# A nanobody against a DUF4399 domain

A glutamate stands out on one strand of the target, a DUF4399 domain-containing protein from Bacillaceae: it pairs with arginines from both CDR2 and CDR3 of the starting nanobody.

Target: MTYKIVSFFIIFGTAGLMLYGHTANSHFISHLTENHSHRAVEAEEPVPELIIRLEETEGGYLLHEETEHFRFTRDEAVTPGGHGHLYVNGEREARVYAFPYALGELDPGTEITLVLADHEHRILTTGGYDISSNATIK

Starting nanobody: QVQLVESGGGLVQAEGSLRLSCLVSGDISESYILGWYRQAPGKQREFVARINSNGITLYADSVRGRFTISKDNSKKTLYLQMGSLQPEDTAVYYCRLFDWSIYWGQGTQVTVSS

Predicted structure:
């Protein structure tokens, strides 16, 4: 919970528990950071928007997207523009430039995340958060 | 078929507070972005705040620290809690949904007197 992070500084009285919880939380945060440890850049206004959805077909799932203030393209003259970093259950799987994108067959409960990146492969952020969207295989 | 209906606008004194609501009706997808925009007379509509389906928020610099966007999924309602209001916040406030298409509400007038 974000409020617990802010309240963390009551910590001198609970250093052992908070250090232990902090260490475990840091490993989780470090794991997420390593999965998203690519260079990052704060997006300029108007800040890009991204939504995704999954379509089930006979050949598996297709990933669809819509954006505002960003274009998926290899054309470096188009700005803001770039590609998506595709994650499946938190593991980086691909760079995606075009949609719909074929995901293949995936088990129910699989989490799909798409994160915007610029032409220099830097993850776009706003207020310290990746500009991303999630969907779950049903 | 998606409709957005704002409420909660009105006249308030400077430094006052107001809460806007936006009722979302119709079917929306799992992934979406809801937001508030505003338009003062003679100006272009400008971004105020947004929240995505995962709860991640973004604020315009002019309102950061004074306004709070939130949503109640069970009531299908988007909120904007506005504090420390100034005359410059006077505008028509619009609810916006990005869900494969862009939908706008009709707007609610907020007037901040000095």
């Amino acid at each position: 919970m974000t409020y617990k992070i802010v309240s963390f500084f009551i910590i001198f009285g609970t250093a052992g528990l908070m250090l232990y919880g902090h260490t475990a939380n840091s490993h989780f945060i470090s794991h997420l950071t390593e999965n998203h440890s690519h260079r990052a850049v704060e997006a300029e206004e108007p800040v890009p928007e991204l939504i995704i959805r999954l379509e089930e077909t006979e050949g598996g799932y297709l990933l669809h997207e819509e954006t505002e203030h960003f274009r998926f393209t290899r054309d470096e003259a188009v700005t803001p523009g770039g590609h998506g970093h595709l994650y499946v259950n938190g593991e980086r799987e691909a760079r995606v430039y075009a949609f719909p994108y074929a995901l293949g067959e995936l088990d129910p409960g699989t989490e799909i995340t798409l994160v915007l990146a610029d032409h220099e492969h830097r993850i776009l952020t706003t207020g310290g958060y990746d500009i991303s969207s999630n969907a779950t295989i049903k | 078929q998606v409709q957005l209906v704002e409420s909660g606008g009105g006249l308030v004194q400077a430094e006052g507070s107001l809460r806007l609501s936006c009722l979302v009706s119709g079917d929306i997808s799992e992934s979406y972005i809801l937001g508030w925009y505003r338009q003062a007379p003679g100006k272009q509509r400008e971004f105020v705040a947004r929240i995505n389906s995962n709860g991640i928020t973004l604020y315009a610099d002019s309102v950061r620290g004074r306004f709070t966007i939130s949503k109640d999924n069970s009531k299908k309602t988007l909120y904007l809690q506005m504090g420390s209001l100034q005359p410059e916040d006077t505008a028509v406030y619009y609810c916006r949904l990005f869900d494969w298409s862009i939908y706008w509400g009709q707007g609610t007038q907020v007037t901040v007197s000095s």

That glutamate is target Glu49; numbering runs sequentially along each chain, without an antibody scheme. All structures and effects on binding here are computed predictions, not measurements. Each mutant carries swaps in the nanobody and faces the baseline, the best design so far.

## CDR1 and its neighbouring loops

Q: Ser31 hydrogen-bonds to target Ser133 and the Ile52 backbone. Would Ser31Met be preferred over the baseline?

A: No, predicted binding is far worse. The mutant cannot be placed reliably, plausibly because methionine adds bulk and cannot replace the hydroxyl's hydrogen bonds.

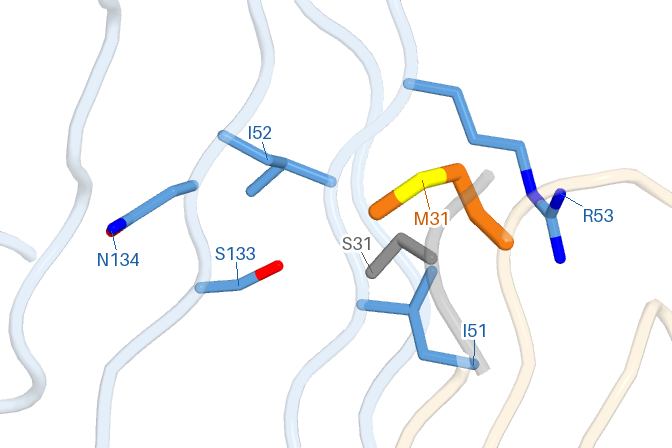
Ser31Met near target Ile52 and Ser133, with the old side chain gray, the new orange and the target blue. The close-ups each come from a single predicted structure, whose polar contacts are dashed; the discussion ignores those that don't recur across predictions.

Q: Phe98 lies against target Glu49, Ile51 and Glu66 through Glu68, while Asp99 grazes Ile51. Does Phe98Met with Asp99Gly help binding?

A: No, modelled binding is much worse. No dependable complex emerges, and neither swap can be singled out.

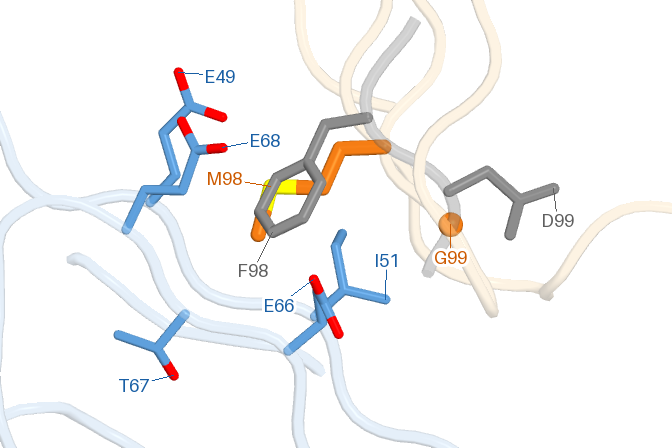
Phe98Met and Asp99Gly near target Glu49, Ile51 and Glu66.

Q: Ile33 and Phe98 both touch target Glu49 and Ile51, and Ile56 meets target Tyr129. Would Ile33Phe, Ile56Phe and Phe98Arg together outcompete the baseline?

A: No, the mutant is expected to lose heavily. Its position is uncertain; the enlarged side chains may crowd the interface.

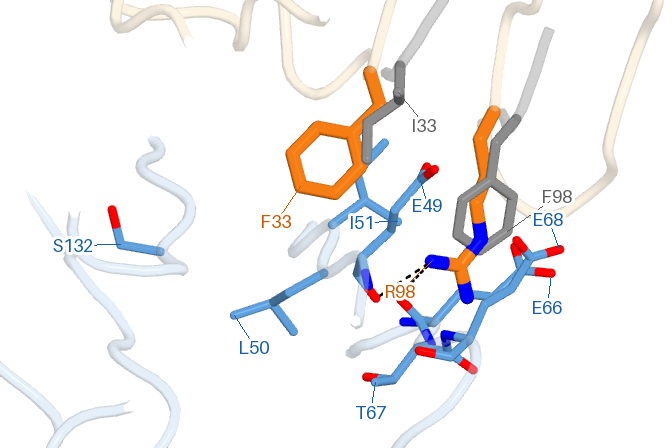
Phe98Arg and Ile33Phe near target Glu49, Ile51 and Glu68.

Q: Arg50 pairs with target Glu49, Trp100 covers target Ile51, Arg53 and His64 through Glu66, and Ile102 touches target Glu68. Do Arg50Trp, Trp100Glu and Ile102Lys improve complementarity?

A: No, predicted binding worsens sharply, with no trustworthy arrangement. Giving up both a salt bridge and a broad aromatic contact is a likely cause.

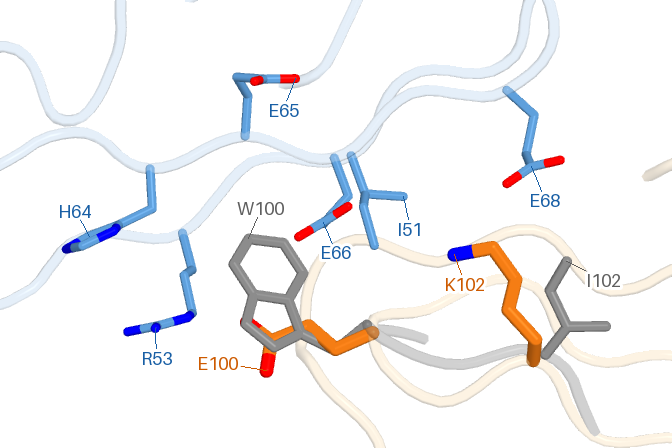
Trp100Glu and Ile102Lys, overlaid on the earlier pose, near target Arg53, Glu66 and Glu68.

## Around the CDR3 tip

Q: Asp99 only brushes target Ile51. Would Asp99Arg be preferred?

A: No, the baseline is predicted to bind better. The mutant has no reliable placement, which so faint a contact does not explain.

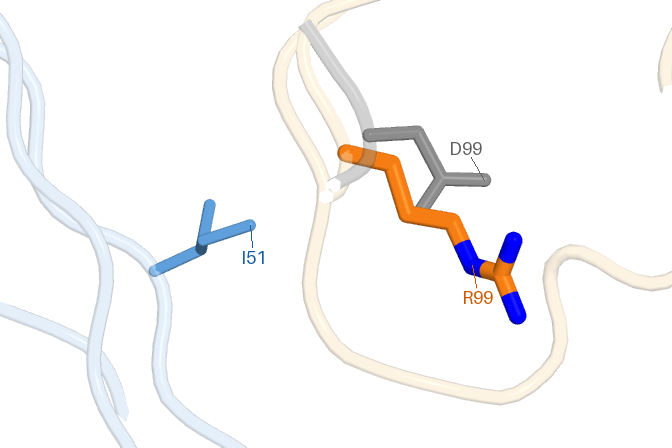
Asp99Arg beside target Ile51.

Q: Ser31 bonds to target Ile52 and Ser133, Asp99 skims target Ile51, and Trp100 spans two target strands. Do Ser31Asn, Asp99Gly and Trp100Tyr strengthen binding?

A: Yes, predicted binding goes up, and all three enter the baseline. Asn31 touches target Ile51 and hydrogen-bonds to the Ile52 and Asn134 backbones. Gly99 makes little contact, Tyr100 rests only on target Arg53, and Phe98 leaves target Ile51. The amide's bonds may outweigh the lost packing, but no swap is isolated.

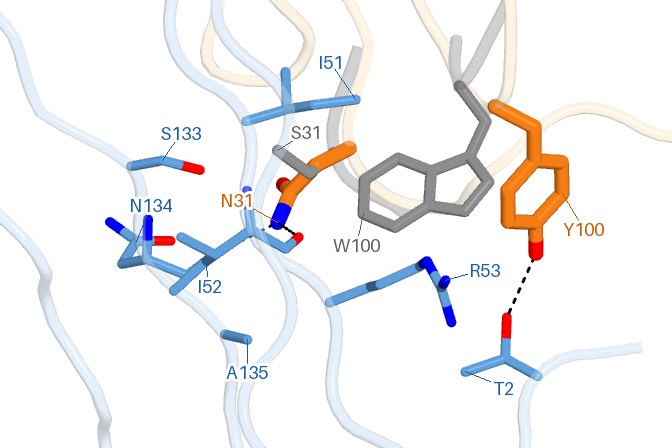
Trp100Tyr and Ser31Asn near target Ile52, Arg53 and Asn134.

Q: Phe98 now sits against target Glu49 and Glu66 through Glu68. Would Phe98Met alone outcompete the baseline?

A: No, it is expected to lose. Met98 keeps those neighbours and adds target Ile51, but the binder shifts: Arg96 pairs with target Glu68, and Arg50 stops packing against target Val47. The ring may seat this version of the loop better.

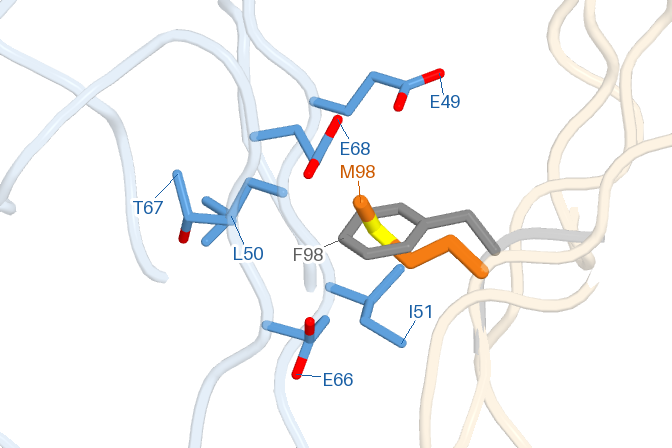
Phe98Met among target Glu49, Ile51 and Glu68.

Q: Ser101 has no consistent target contact. Does Ser101Gly improve complementarity?

A: Yes, modelled binding improves, and the swap is kept. Both Gly101 and Tyr100 gain backbone hydrogen bonds to target Glu66. Glycine's wider range of backbone angles probably lets the loop settle against the strand.

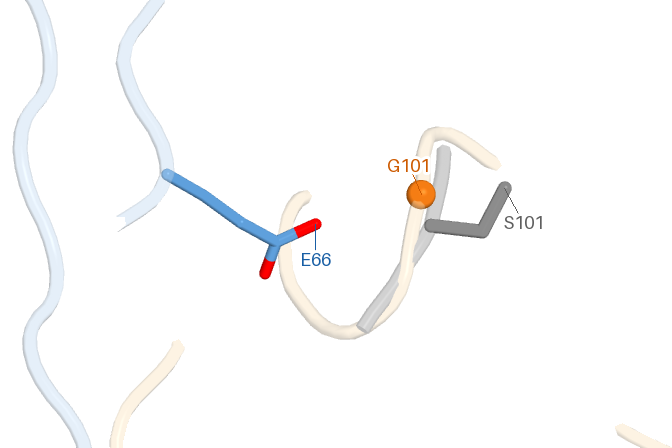
Ser101Gly beside target Glu66.

Q: Ile56 leans on target Tyr129, and Phe98 on target Glu49 and Glu66 through Glu68. Would Ile56Glu with Phe98Met be preferred?

A: Yes, it is predicted to bind better, and both swaps carry forward. Glu56 has no stable partner and Met98 keeps the ring's neighbours, so contacts leave the gain unexplained. Since Phe98Met lost earlier, either Glu56 or the loop now containing Gly101 may make the difference.

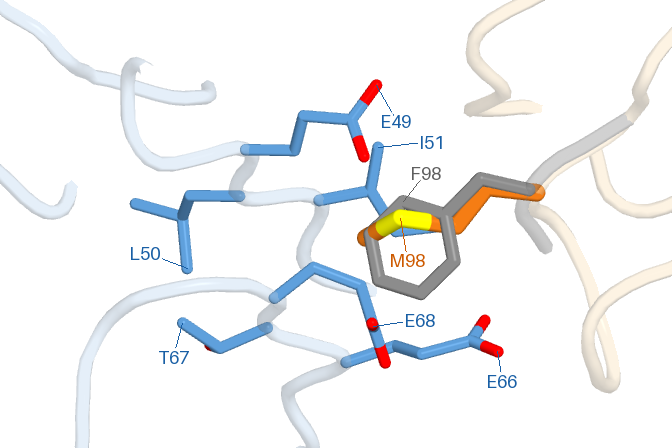
Phe98Met near target Glu49 and Glu68, with the old binder overlaid on the new pose.

Q: Tyr100 touches target Arg53 and makes a backbone hydrogen bond to Glu66. Does Tyr100Trp help binding?

A: Yes, computed binding rises, and tryptophan rejoins the baseline. The pose adjusts, the bond persists, and Trp100 covers target Ile51 through Arg53 and His64 through Glu66. The larger indole apparently bridges strands that tyrosine cannot.

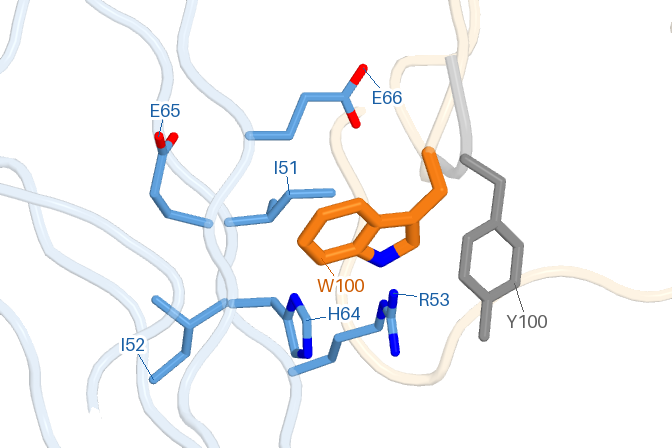
Tyr100Trp near target Ile51, Arg53, His64 and Glu66.

## CDR2 and CDR3 across the target's strands

Q: Arg50 bonds to target Glu49 and the Val47 and Pro48 backbones, while Trp100 straddles the strands. Would Arg50Glu with Trp100Ile outcompete the baseline?

A: No, it is predicted to lose badly. In a shifted pose, Glu50 faces target Glu49, and Ile100 retains only its backbone bond to target Glu66. Charge repulsion probably compounds the lost packing.

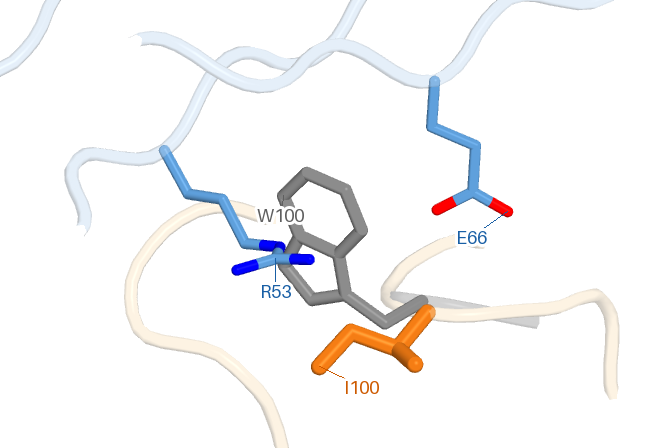
Trp100Ile near target Arg53 and Glu66, with the old binder overlaid on the new pose.

Q: Asn54 grazes target Asn134, Gly99 grazes target Ile51 and Glu66, and Trp100 covers both strands. Do Asn54Tyr, Gly99His and Trp100Asp improve the fit?

A: No, modelled binding worsens greatly. Tyr54 bonds to the target's Asn134 backbone, but His99 and Asp100 make only glancing contact. The binder moves, breaking Gly101's bond to target Glu66 and Glu30's salt bridge to target Lys138. Replacing the indole with an acid beside glutamates may contribute.

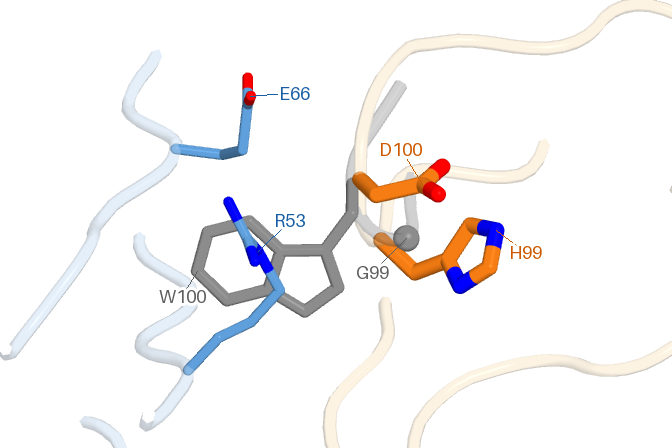
Trp100Asp and Gly99His near target Arg53 and Glu66, with the old binder overlaid on the new pose.

Q: Trp100 lies over target Ile51 through Arg53 and His64 through Glu66. Would Trp100Ile alone be preferred?

A: No, the baseline is predicted to bind better. The pose shifts, Ile100 keeps just the backbone bond, and Met98 leaves target Leu50. Hydrophobicity seems insufficient without the ring's breadth.

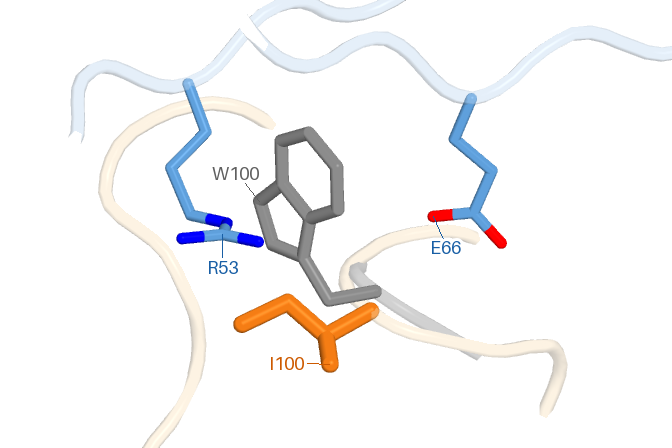
Trp100Ile beside target Arg53 and Glu66, with the old binder overlaid on the new pose.

Q: Tyr32 brushes target Ile51, Arg50 grips target Val47 through Glu49, and Leu58 touches target Val47. Do Tyr32Asp, Arg50Ser and Leu58Phe strengthen binding?

A: No, predicted binding falls steeply, leaving no credible pose. Serine is presumably too short to replace arginine's bonds, though the other swaps may also hurt.

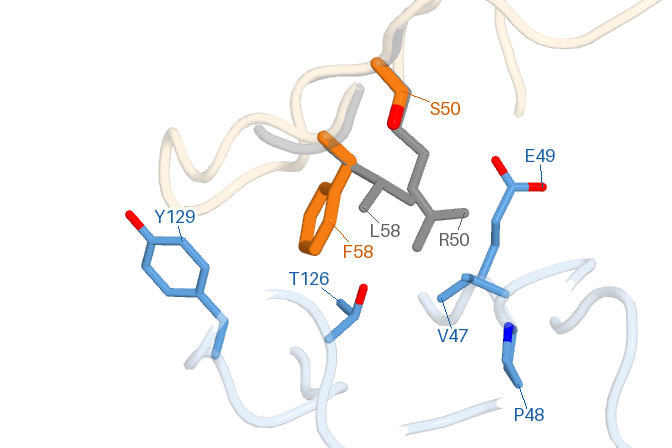
Arg50Ser and Leu58Phe, overlaid on the earlier pose, near target Val47, Pro48 and Glu49.

## The surface around target Ile51

Q: Met98 contacts target Glu49 through Ile51 and Glu66 through Glu68, with Trp100 covering the adjoining patch. Would Met98Arg with Trp100Val outcompete the baseline?

A: No, it is expected to lose by a wide margin. In the altered pose, Arg98 forms salt bridges with target Glu49, Glu66 and Glu68, but Val100 touches only target Arg53, and Asn31 and Gly101 lose hydrogen bonds. Charge pairing apparently cannot repay those losses.

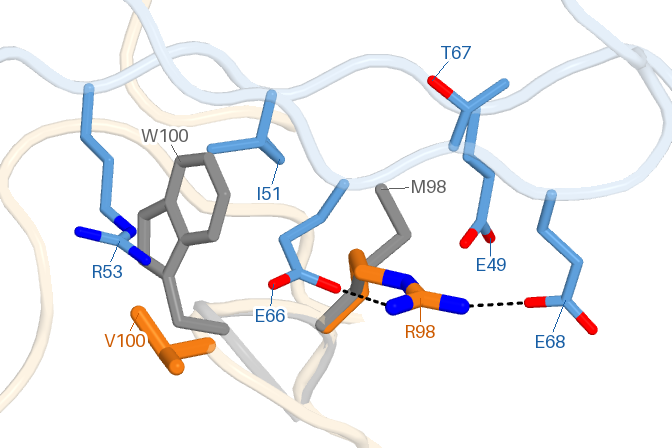
Met98Arg and Trp100Val near target Glu49, Arg53 and Glu66, with the old binder overlaid on the new pose.

Q: Met98 fits between target Glu49 and Glu68, reaching Leu50. Does Met98Trp improve complementarity?

A: No, computed binding worsens. Trp98 hydrogen-bonds to target Glu66 and Arg96 pairs with target Glu68, but Arg50 loses its bonds to the target backbone and Asn31 its bond to target Ser133. The bulky ring probably forces the accompanying shift in pose.

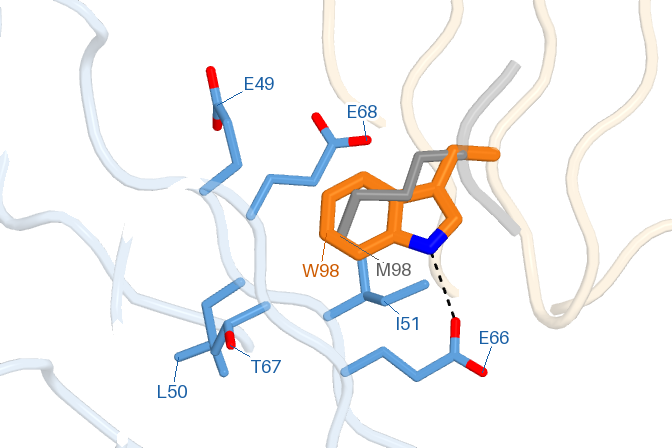
Met98Trp among target Glu49, Leu50 and Glu66.

Q: Tyr32 scarcely reaches target Ile51. Would Tyr32Gly be preferred?

A: No, the baseline is predicted to bind better. Gly32 still grazes target Ile51, but Asn31 loses target Ser133 and Met98 loses target Leu50. Tyrosine may brace the loops that make those contacts.

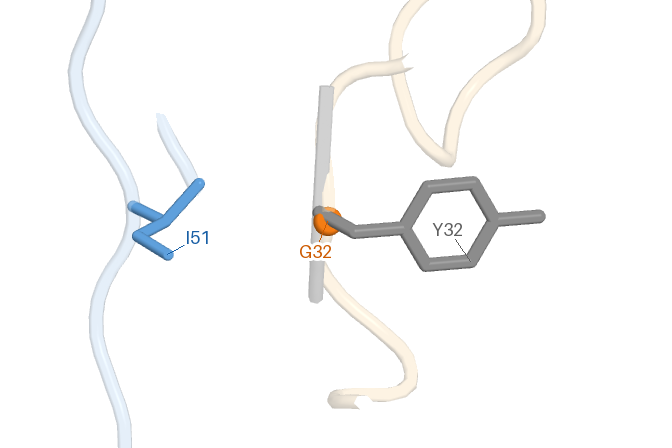
Tyr32Gly beside target Ile51.

## The whole interface

The best design carries Ser31Asn, Ile56Glu, Phe98Met, Asp99Gly and Ser101Gly. Its interface is modelled confidently, and it is predicted to bind far better than the start.

Final nanobody: QVQLVESGGGLVQAEGSLRLSCLVSGDISENYILGWYRQAPGKQREFVARINSNGETLYADSVRGRFTISKDNSKKTLYLQMGSLQPEDTAVYYCRLMGWGIYWGQGTQVTVSS

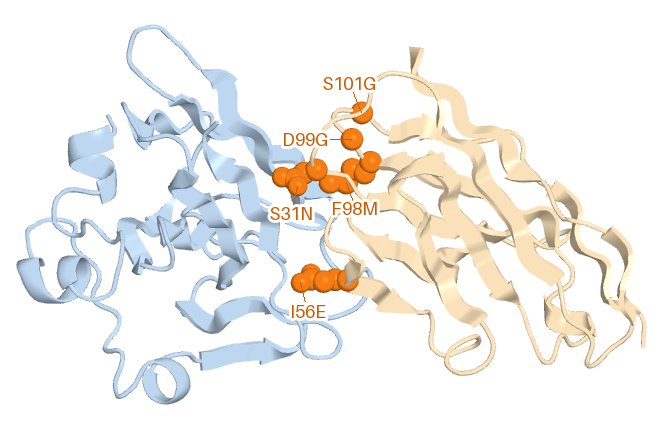
The final complex, with the target pale blue, the binder pale orange and changed side chains as orange spheres.

The predictions favor a broad tryptophan at binder position 100, bridging the target's strands, and a glycine at 101 that allows backbone bonding to target Glu66. They favor keeping Arg50 and Arg96 against target Glu49, a compact hydrogen-bonding side chain at 31, and tyrosine at 32. Position 98 suits methionine or phenylalanine, depending on the surrounding swaps.

They disfavor methionine at 31, glycine at 32, tryptophan at 98, arginine at 99, and aliphatic or acidic residues at 100. Every mutant lacking Arg50 fares far worse, although each carries other swaps too. Even on this acidic surface, added salt bridges bring no predicted gain when packing or hydrogen bonds are lost.